# Fitting a Minibinder to Dephospho-CoA Kinase

A surface that mixes exposed hydrocarbon with charged groups poses a double problem: a binder must cover the first without stranding the second away from water. Dephospho-CoA kinase from *Deinococcus radiodurans* presents such a site to a 76-residue, three-helix minibinder. All structures and binding outcomes here are predicted, not measured.

Target sequence: MTRSPAPSSPTHPRRLGLTGSIGAGKSTVARLLRERGLTVLDADAEARWVTEQPEVLTELNEAFPGVVTGGTLDRAGLAARVFSDPAQVARLNAITHPRVRARMEALEAAATARGEHWVVQDIPLLFEGGLERGMDAVLVVDAPLELRLERALARGGLTREDILARDARQLSSEEKRRRATIVLDNSGPLEALEGQLDAALRQLEIT

Starting binder: MSEKDKKLLEEVRKIMKDAFEAARGLFTPEYLDELWSYMSLGAEKVAALYKEKGPLDEKEVHKEVAKMFLEFDKKR

Computed backbone of the complex, before any changes:
């Protein structure tokens, strides 16, 4: 009795969403996850990469005449069209979603080939965009407002008032904590954050 | 806020969320943070327009959302 060939469909790893409020230290946690051998993907960067591909630009210009000039996508013009009409949302998504899905699946398959059972998706505004529905678990990086303000100010480029205004228009830290699978408190020393991350990875059975 | 007003606001917010998610891959994270902040404030303004105008017309809501986006982009 001969065995049938194995199915050709790849398995894909489970998805760990990573998000956090302004100044909470999400980038620190992303680094710590990479140091522990996890693949951390930037889904927004991969979606942007897709819209830079020549064949995608050709399809976009065909579907949205005039949106590509000299090989350059008029991103604001395309967005304005999308905001104005749900049919334009559907048209854009029909071009981009299959390619973004294929790109993300390829990156996940590479992680699976390395023996990884989980892949991290680093997503700003994860809950605000309703993207938690695509995750098997969500890590929220949090810290008290005062510390988040100090850290955001230290990065430069924004006033205290700008940072507060942006924070107030996002889902509150309290609500993010309630929706999270696990909250990482980045109010103390790095060693405490590392201990919390290691405990979170054990709780999720990530190896 | 009345039950009608809550439903109207939620419908406007859904339209804005769907459009925002479609545009997410077009821009940088910094741009998206600013855009989200601007649109979240604007949802209440758009809903208020329809409180006085009568029944919600989705095409008009989409036009108002596009108008807000263009105002946001022009200021940047």
């Amino acid at each position: 009795m001969t065995r049938s060939p194995a199915p050709s469909s790849p398995t894909h790893p489970r998805r760990l969403g990573l998000t956090g409020s302004i100044g909470a230290g999400k980038s620190t946690v992303a680094r710590l996850l990479r140091e522990r051998g996890l693949t951390v993907l930037d889904a927004d960067a991969e979606a942007r990469w897709v819209t830079e591909q020549p064949e995608v630009l050709t399809e976009l210009n065909e579907a949205f005449p005039g949106v590509v000039t000299g090989g350059t996508l008029d991103r604001a013009g395309l967005a304005a069209r999308v905001f104005s009409d749900p049919a334009q949302v559907a048209r854009l998504n029909a071009i981009t979603h299959p390619r973004v899905r294929a790109r993300m699946e390829a990156l996940e398959a590479a992680a699976t080939a390395r023996g990884e059972h989980w892949v991290v998706q680093d997503i700003p505004l994860l809950f605000e965009g309703g993207l938690e529905r695509g995750m098997d678990a969500v890590l929220v990086v949090d810290a008290p407002l005062e510390l988040r303000l100090e850290r955001a100010l230290a990065r430069g480029g924004l006033t205290r008032e700008d940072i507060l205004a942006r924070d107030a228009r996002q889902l509150s830290s309290e609500e993010k904590r309630r929706r999270a699978t696990i909250v990482l408190d980045n109010s103390g020393p790095l060693e405490a954050l590392e201990g919390q991350l290691d405990a979170a990875l054990r709780q999720l059975e990530i190896t | 806020m009345s039950e009608k007003d809550k439903k109207l606001l939620e419908e406007v917010r859904k339209i804005m969320k769907d459009a925002f998610e479609a545009a997410r891959g077009l821009f940088t994270p910094e741009y998206l943070d600013e855009l989200w902040s601007y649109m979240s404030l604007g949802a209440e303004k758009v809903a208020a327009l329809y409180k006085e105008k009568g029944p919600l017309d989705e095409k008009e809501v989409h036009k108002e959302v596009a108008k807000m986006f263009l105002e946001f982009d022009k200021k940047r």

The starting binder, which is the first lead, surrounds target Phe83 and reaches across to target Asp44, Leu125 and Arg169. Each design is made from the current lead.

## H62K and F69S

In the H62K/F69S mutant, predicted binding is greatly diminished. Binder Phe69 covers target Ala76, Ala79, Ala80 and Phe83, whereas serine only grazes Phe83. Lysine also forfeits binder His62's hydrogen bond to the target Phe83 backbone. Either loss could be responsible.

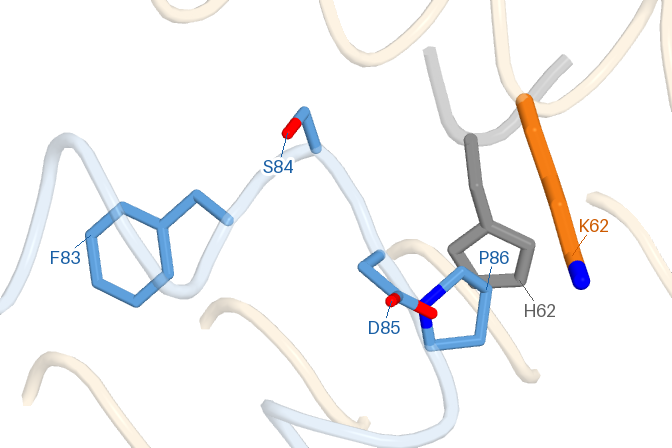
H62K beside target Phe83, Ser84, Asp85 and Pro86, with the old side chain gray, the new one orange and target residues blue. Throughout, dashed lines are the polar contacts of just the one model drawn; the text counts only contacts that most of the models share.

## R24K, G25V and F27D

The R24K/G25V/F27D variant falls far short of the current lead in modelled binding. Lysine keeps binder Arg24's salt bridge to target Asp44, but not its hydrogen bonds to the backbone of target Pro124 and Leu125. Aspartate gives up binder Phe27's packing against target Arg75, Ala76 and Ala79. The binder shifts, and new contacts from its Val25 evidently cannot compensate.

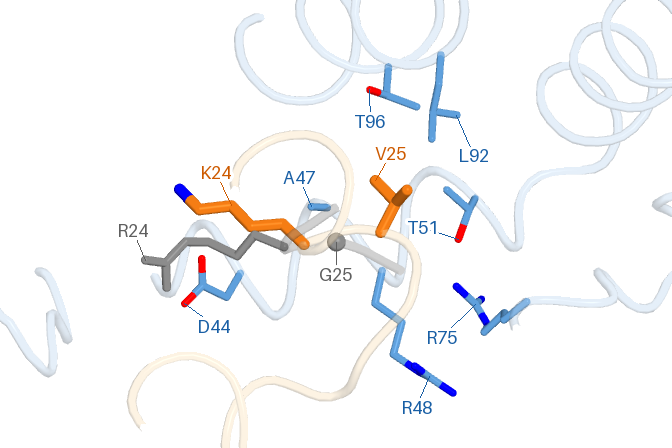
R24K and G25V among target Asp44, Ala47, Thr51 and Arg75.

## F20Y

With the current lead as the baseline, F20Y keeps predicted affinity about level and is not adopted. Tyrosine loses binder Phe20's contact with target Leu125, but the binder resettles and its Gly25 backbone hydrogen-bonds to target Thr51, perhaps offsetting the loss.

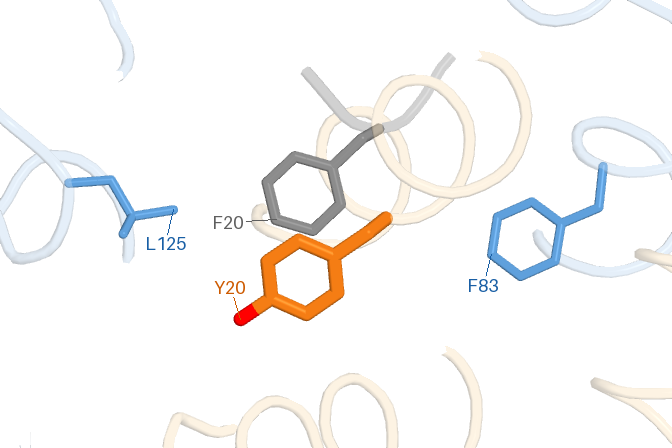
F20Y with target Phe83 and Leu125.

## E21H and R24Y

Grafting E21H and R24Y onto the current lead greatly loosens its predicted grip. Binder Tyr24 hydrogen-bonds to target Asp44 but supplies neither arginine's charge pairing nor its bonds to the target backbone. Binder His21 only brushes target Gly129, where glutamate rests in the lead, so both replacements may contribute.

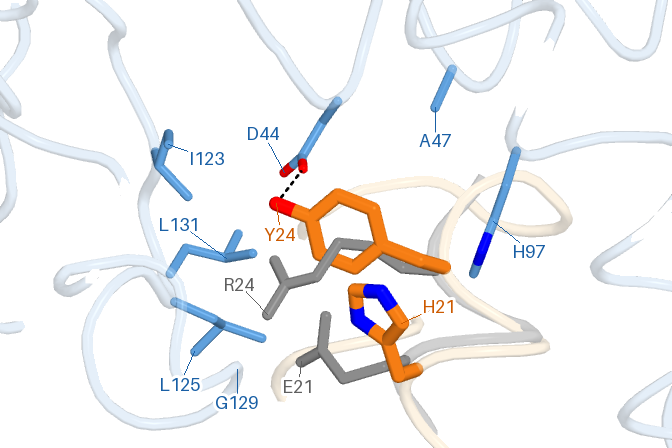
R24Y and E21H with target Asp44, His97, Leu125 and Gly129.

## D33A and L41A

The D33A/L41A mutant shows enhanced computed binding and becomes the current lead. Binder Asp33 lies at the edge of target Leu125 and Gln170, and alanine may spare the cost of holding an unpaired charge beside hydrocarbon. Shortening binder Leu41 reduces contact with target Arg169. No new contact explains the gain.

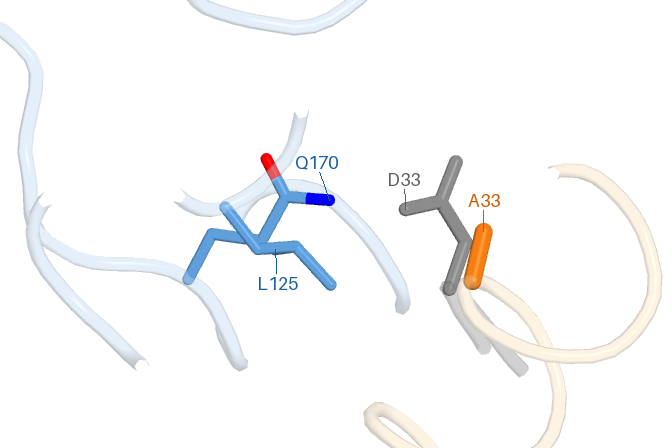
D33A near target Leu125 and Gln170.

## K17R, R24Y and F27L

The K17R/R24Y/F27L variant's predicted binding badly underperforms the current lead's. The binder cannot be placed reliably, so its new contacts are unknown. The replacements affect binder Lys17 against target Gly129, binder Arg24 paired with target Asp44, and binder Phe27 over target Ala76 and Ala79. Their effects cannot be separated.

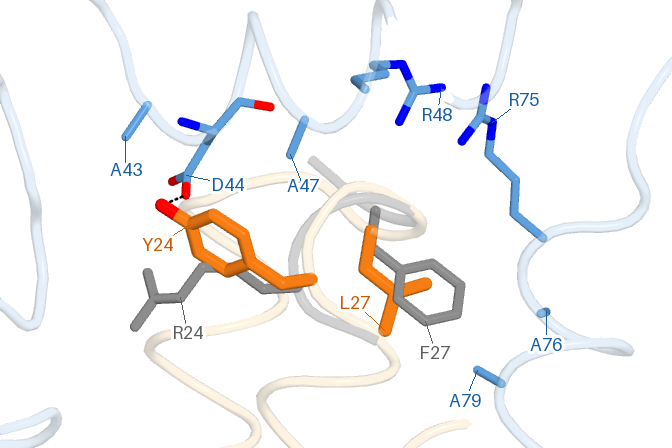
R24Y and F27L with target Asp44, Arg75, Ala76 and Ala79.

## Y50H

Relative to the current lead, Y50H keeps expected affinity near baseline and is set aside. Neither ring makes lasting contact with the target, and the contacts gained and lost elsewhere appear to balance.

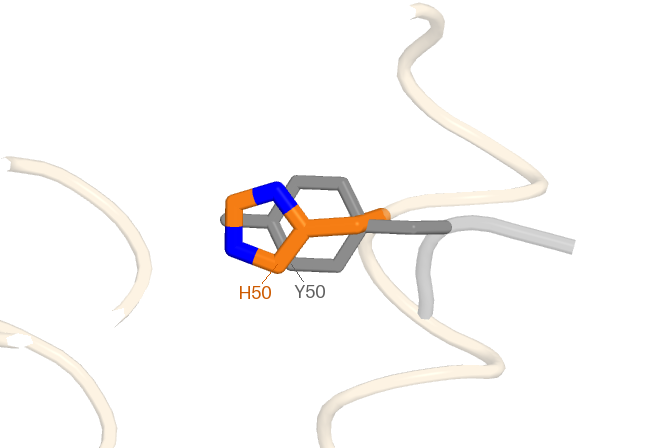
Y50H, with no target residue near enough to draw.

## L70M

Introducing L70M leaves the modelled grip essentially unchanged, and the current lead stands. Both leucine and methionine lie against target Ala80, which suggests that either nonpolar chain can serve at this third-helix position.

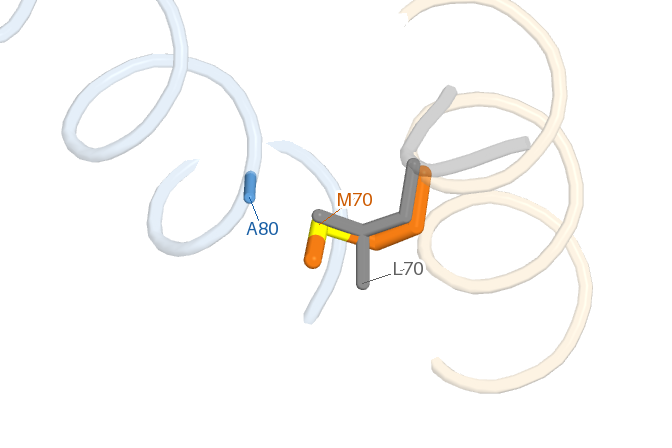
L70M beside target Ala80.

## M16I, Y50H and V61I

In the M16I/Y50H/V61I mutant, predicted binding is slightly enhanced, and all three replacements are carried forward. Binder Ile16 just reaches target Phe83, while binder His50 and Ile61 have no persistent target partner. Since Y50H alone is neutral, the isoleucines may help through packing within the binder, but the interface offers no clear explanation.

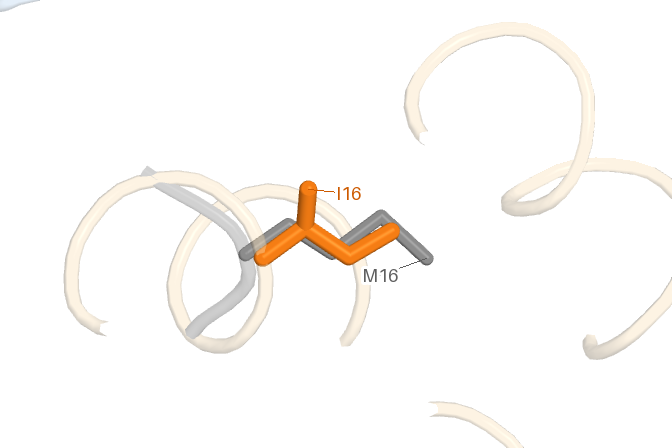
M16I, with no target residue close enough to show.

## A19L and M39E

The A19L/M39E variant trails the current lead by a wide margin in computed binding. Binder Ala19 fits against target Val82 and Phe83, and leucine retains only the latter. Binder Met39 also meets target Phe83, but glutamate disengages, and the binder moves. Extra bulk or a charge beside this aromatic ring could each disturb the fit.

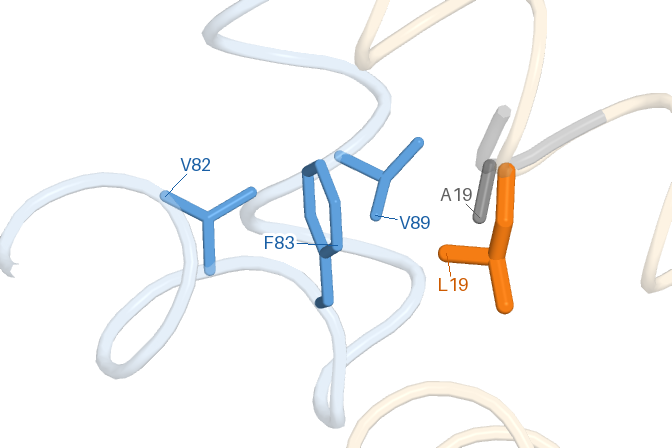
A19L with target Val82, Phe83 and Val89.

## A19F, F27D and H62L

Against the current lead, A19F, F27D and H62L together lower predicted affinity sharply. Binder Phe19 reaches target Val89 but leaves Val82, and binder Leu62 loses target Ser84. Binder Asp27 keeps a backbone hydrogen bond to target Arg48 while abandoning Arg75, Ala76 and Ala79. Both designs containing F27D shift position, consistent with a carboxylate suiting this alanine-rich patch poorly, though neither isolates it.

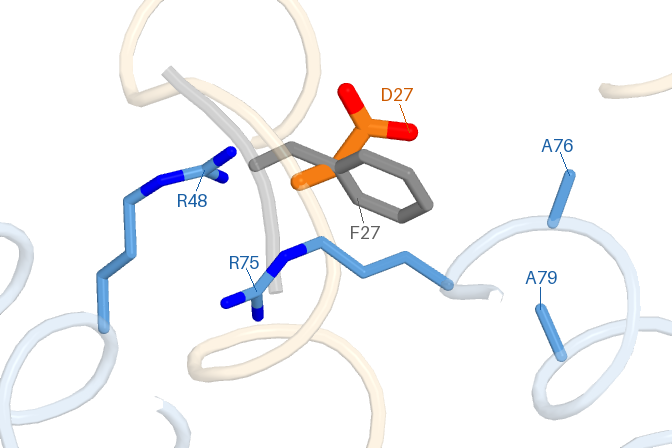
F27D with target Arg48, Arg75, Ala76 and Ala79.

## L32K, S37D and A66W

Grafting L32K, S37D and A66W onto the current lead severely loosens its expected grip. Salt bridges form from binder Lys32 to target Asp44 and from binder Asp37 to target Arg166. However, binder Trp66 trades target Phe83 for Ala80, and binder Arg24 loses its packing with target Asp44 and its bond to target Pro124. The added charge pairs apparently do not repay the disruption.

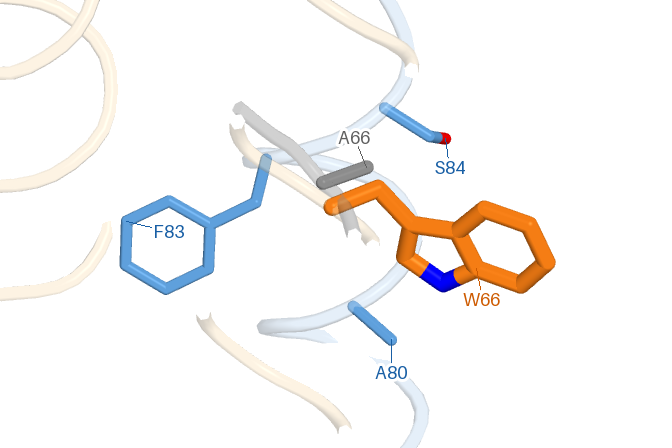
A66W beside target Ala80, Phe83 and Ser84.

## M68I

The M68I mutant has enhanced predicted binding and becomes the current lead. Neither side chain engages the target steadily, so contacts do not explain the result. The less flexible isoleucine might support the helix that presents neighboring binder Phe69.

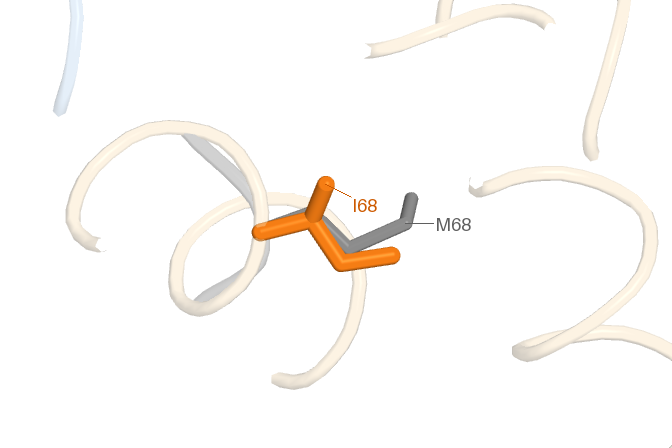
M68I, with no target residue within drawing range.

## V65F

The V65F variant underperforms the current lead in modelled binding. Binder Val65 nestles against target Phe83, whereas the larger phenylalanine hardly meets it. The space probably suits a compact branched side chain better than another ring.

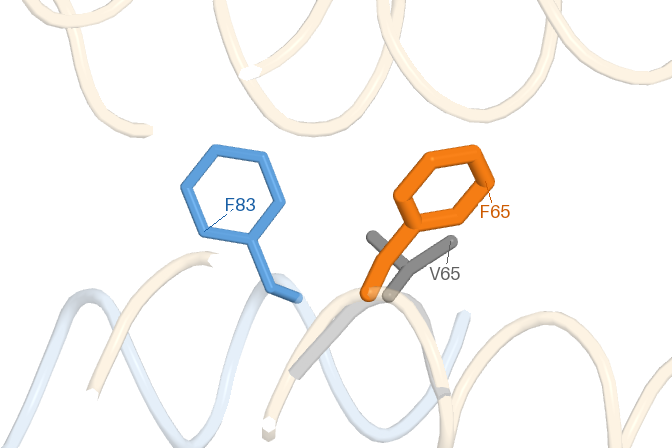
V65F with target Phe83.

## E21L and L35W

Taking the current lead as the baseline, E21L with L35W lowers computed affinity. Binder Leu21 keeps target Gly129 and adds Leu131, and binder Trp35 keeps leucine's contact with target Phe83. Yet binder Arg24 loses its hydrogen bonds to the target backbone, a cost that may outweigh the extra nonpolar contact.

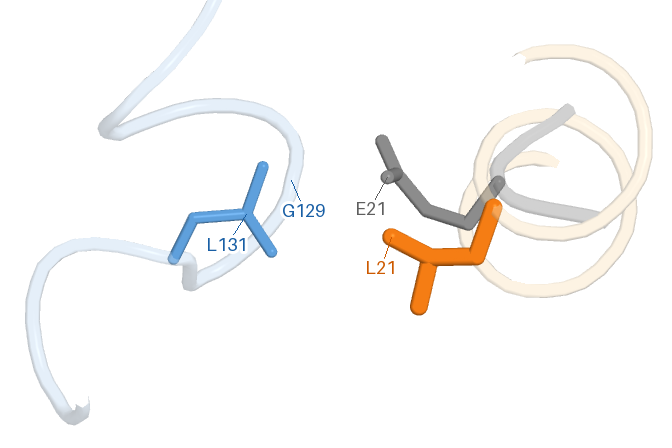
E21L with target Gly129 and Leu131.

## A22L and W36Q

Adding A22L and W36Q to the current lead greatly weakens its predicted grip. Binder Trp36 lies against target Leu125 and Glu128 and hydrogen-bonds to the target Arg169 backbone. In the displaced binder, glutamine instead meets target Leu158 and Arg166, while binder Leu22 settles on target Val89. Losing the indole, which combines a broad face with a hydrogen-bond donor, is a plausible but unisolated cause.

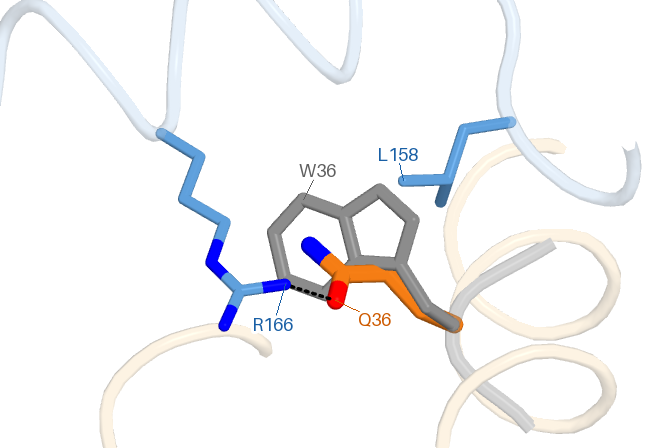
W36Q with target Leu158 and Arg166, the old binder overlaid on the new pose.

## D18W and S37E

In the D18W/S37E mutant, expected binding is strongly diminished. Binder Trp18 gains packing against target Val89, and binder Glu37 forms a salt bridge with target Arg155. The binder shifts, however, separating its Phe20 from target Leu125 and its Glu21 from target Gly129. Local gains again seem to come at the expense of the overall fit.

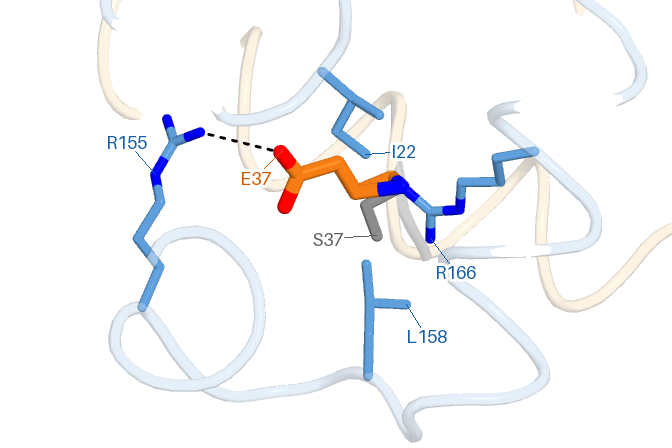
S37E with target Ile22, Arg155, Leu158 and Arg166, the old binder overlaid on the new pose.

## A41L

The A41L variant parallels the current lead in predicted binding, so alanine stays. Alanine here rests against target Arg169, which the restored leucine only skims. This neutral reversal hints that D33A drives the earlier paired gain, although other positions have since changed.

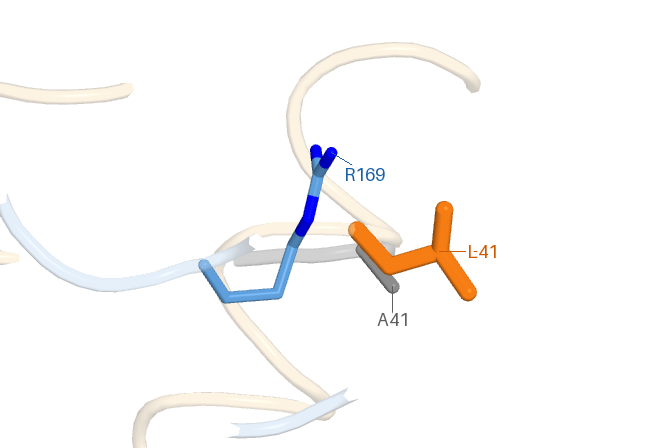
A41L beside target Arg169.

## M16I, D33A, L41A, Y50H, V61I and M68I combined

The best design overall carries these six replacements. Its interface is modelled confidently, and it is predicted to bind far better than the starting binder.

Final binder: MSEKDKKLLEEVRKIIKDAFEAARGLFTPEYLAELWSYMSAGAEKVAALHKEKGPLDEKEIHKEVAKIFLEFDKKR

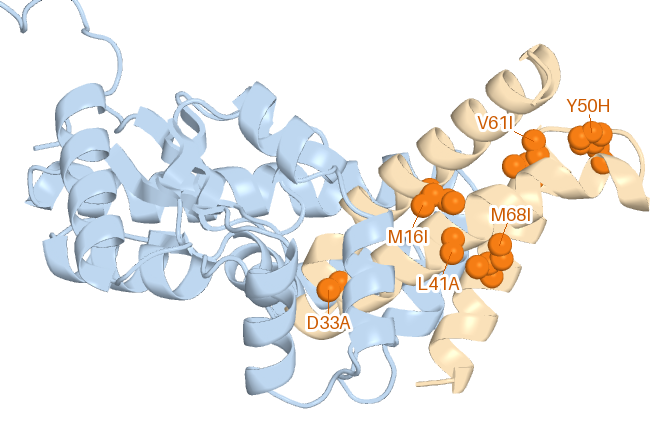
The final complex, with the target pale blue, the binder pale orange and side chains that differ from the start as orange spheres.

The predictions favor a close nonpolar collar around target Phe83, formed by small binder Ala19, compact Val65, and Leu35 and Met39. They favor aromatic rings at binder positions 27 and 69 over the target's Ala76–Ala80 stretch, with binder His62 and Ala66 beside target Ser84. Across the site, they favor binder Arg24, whose guanidinium suits both target Asp44 and the Pro124–Leu125 backbone, and binder Trp36, spanning target Leu125 and Arg169. Most of these preferences are inferred from designs with several replacements.

Binder position 70 accepts leucine or methionine, 20 accepts phenylalanine or tyrosine, and 41 accepts alanine or leucine. The computed gains come at or behind the rim of the interface, with isoleucine at binder position 68 and probably a small uncharged residue at 33. The predictions argue against adding bulk or charge around target Phe83, exchanging the binder's rings at 27, 36 and 69 for polar groups, and gaining new contacts at the expense of binder Arg24's hydrogen bonds.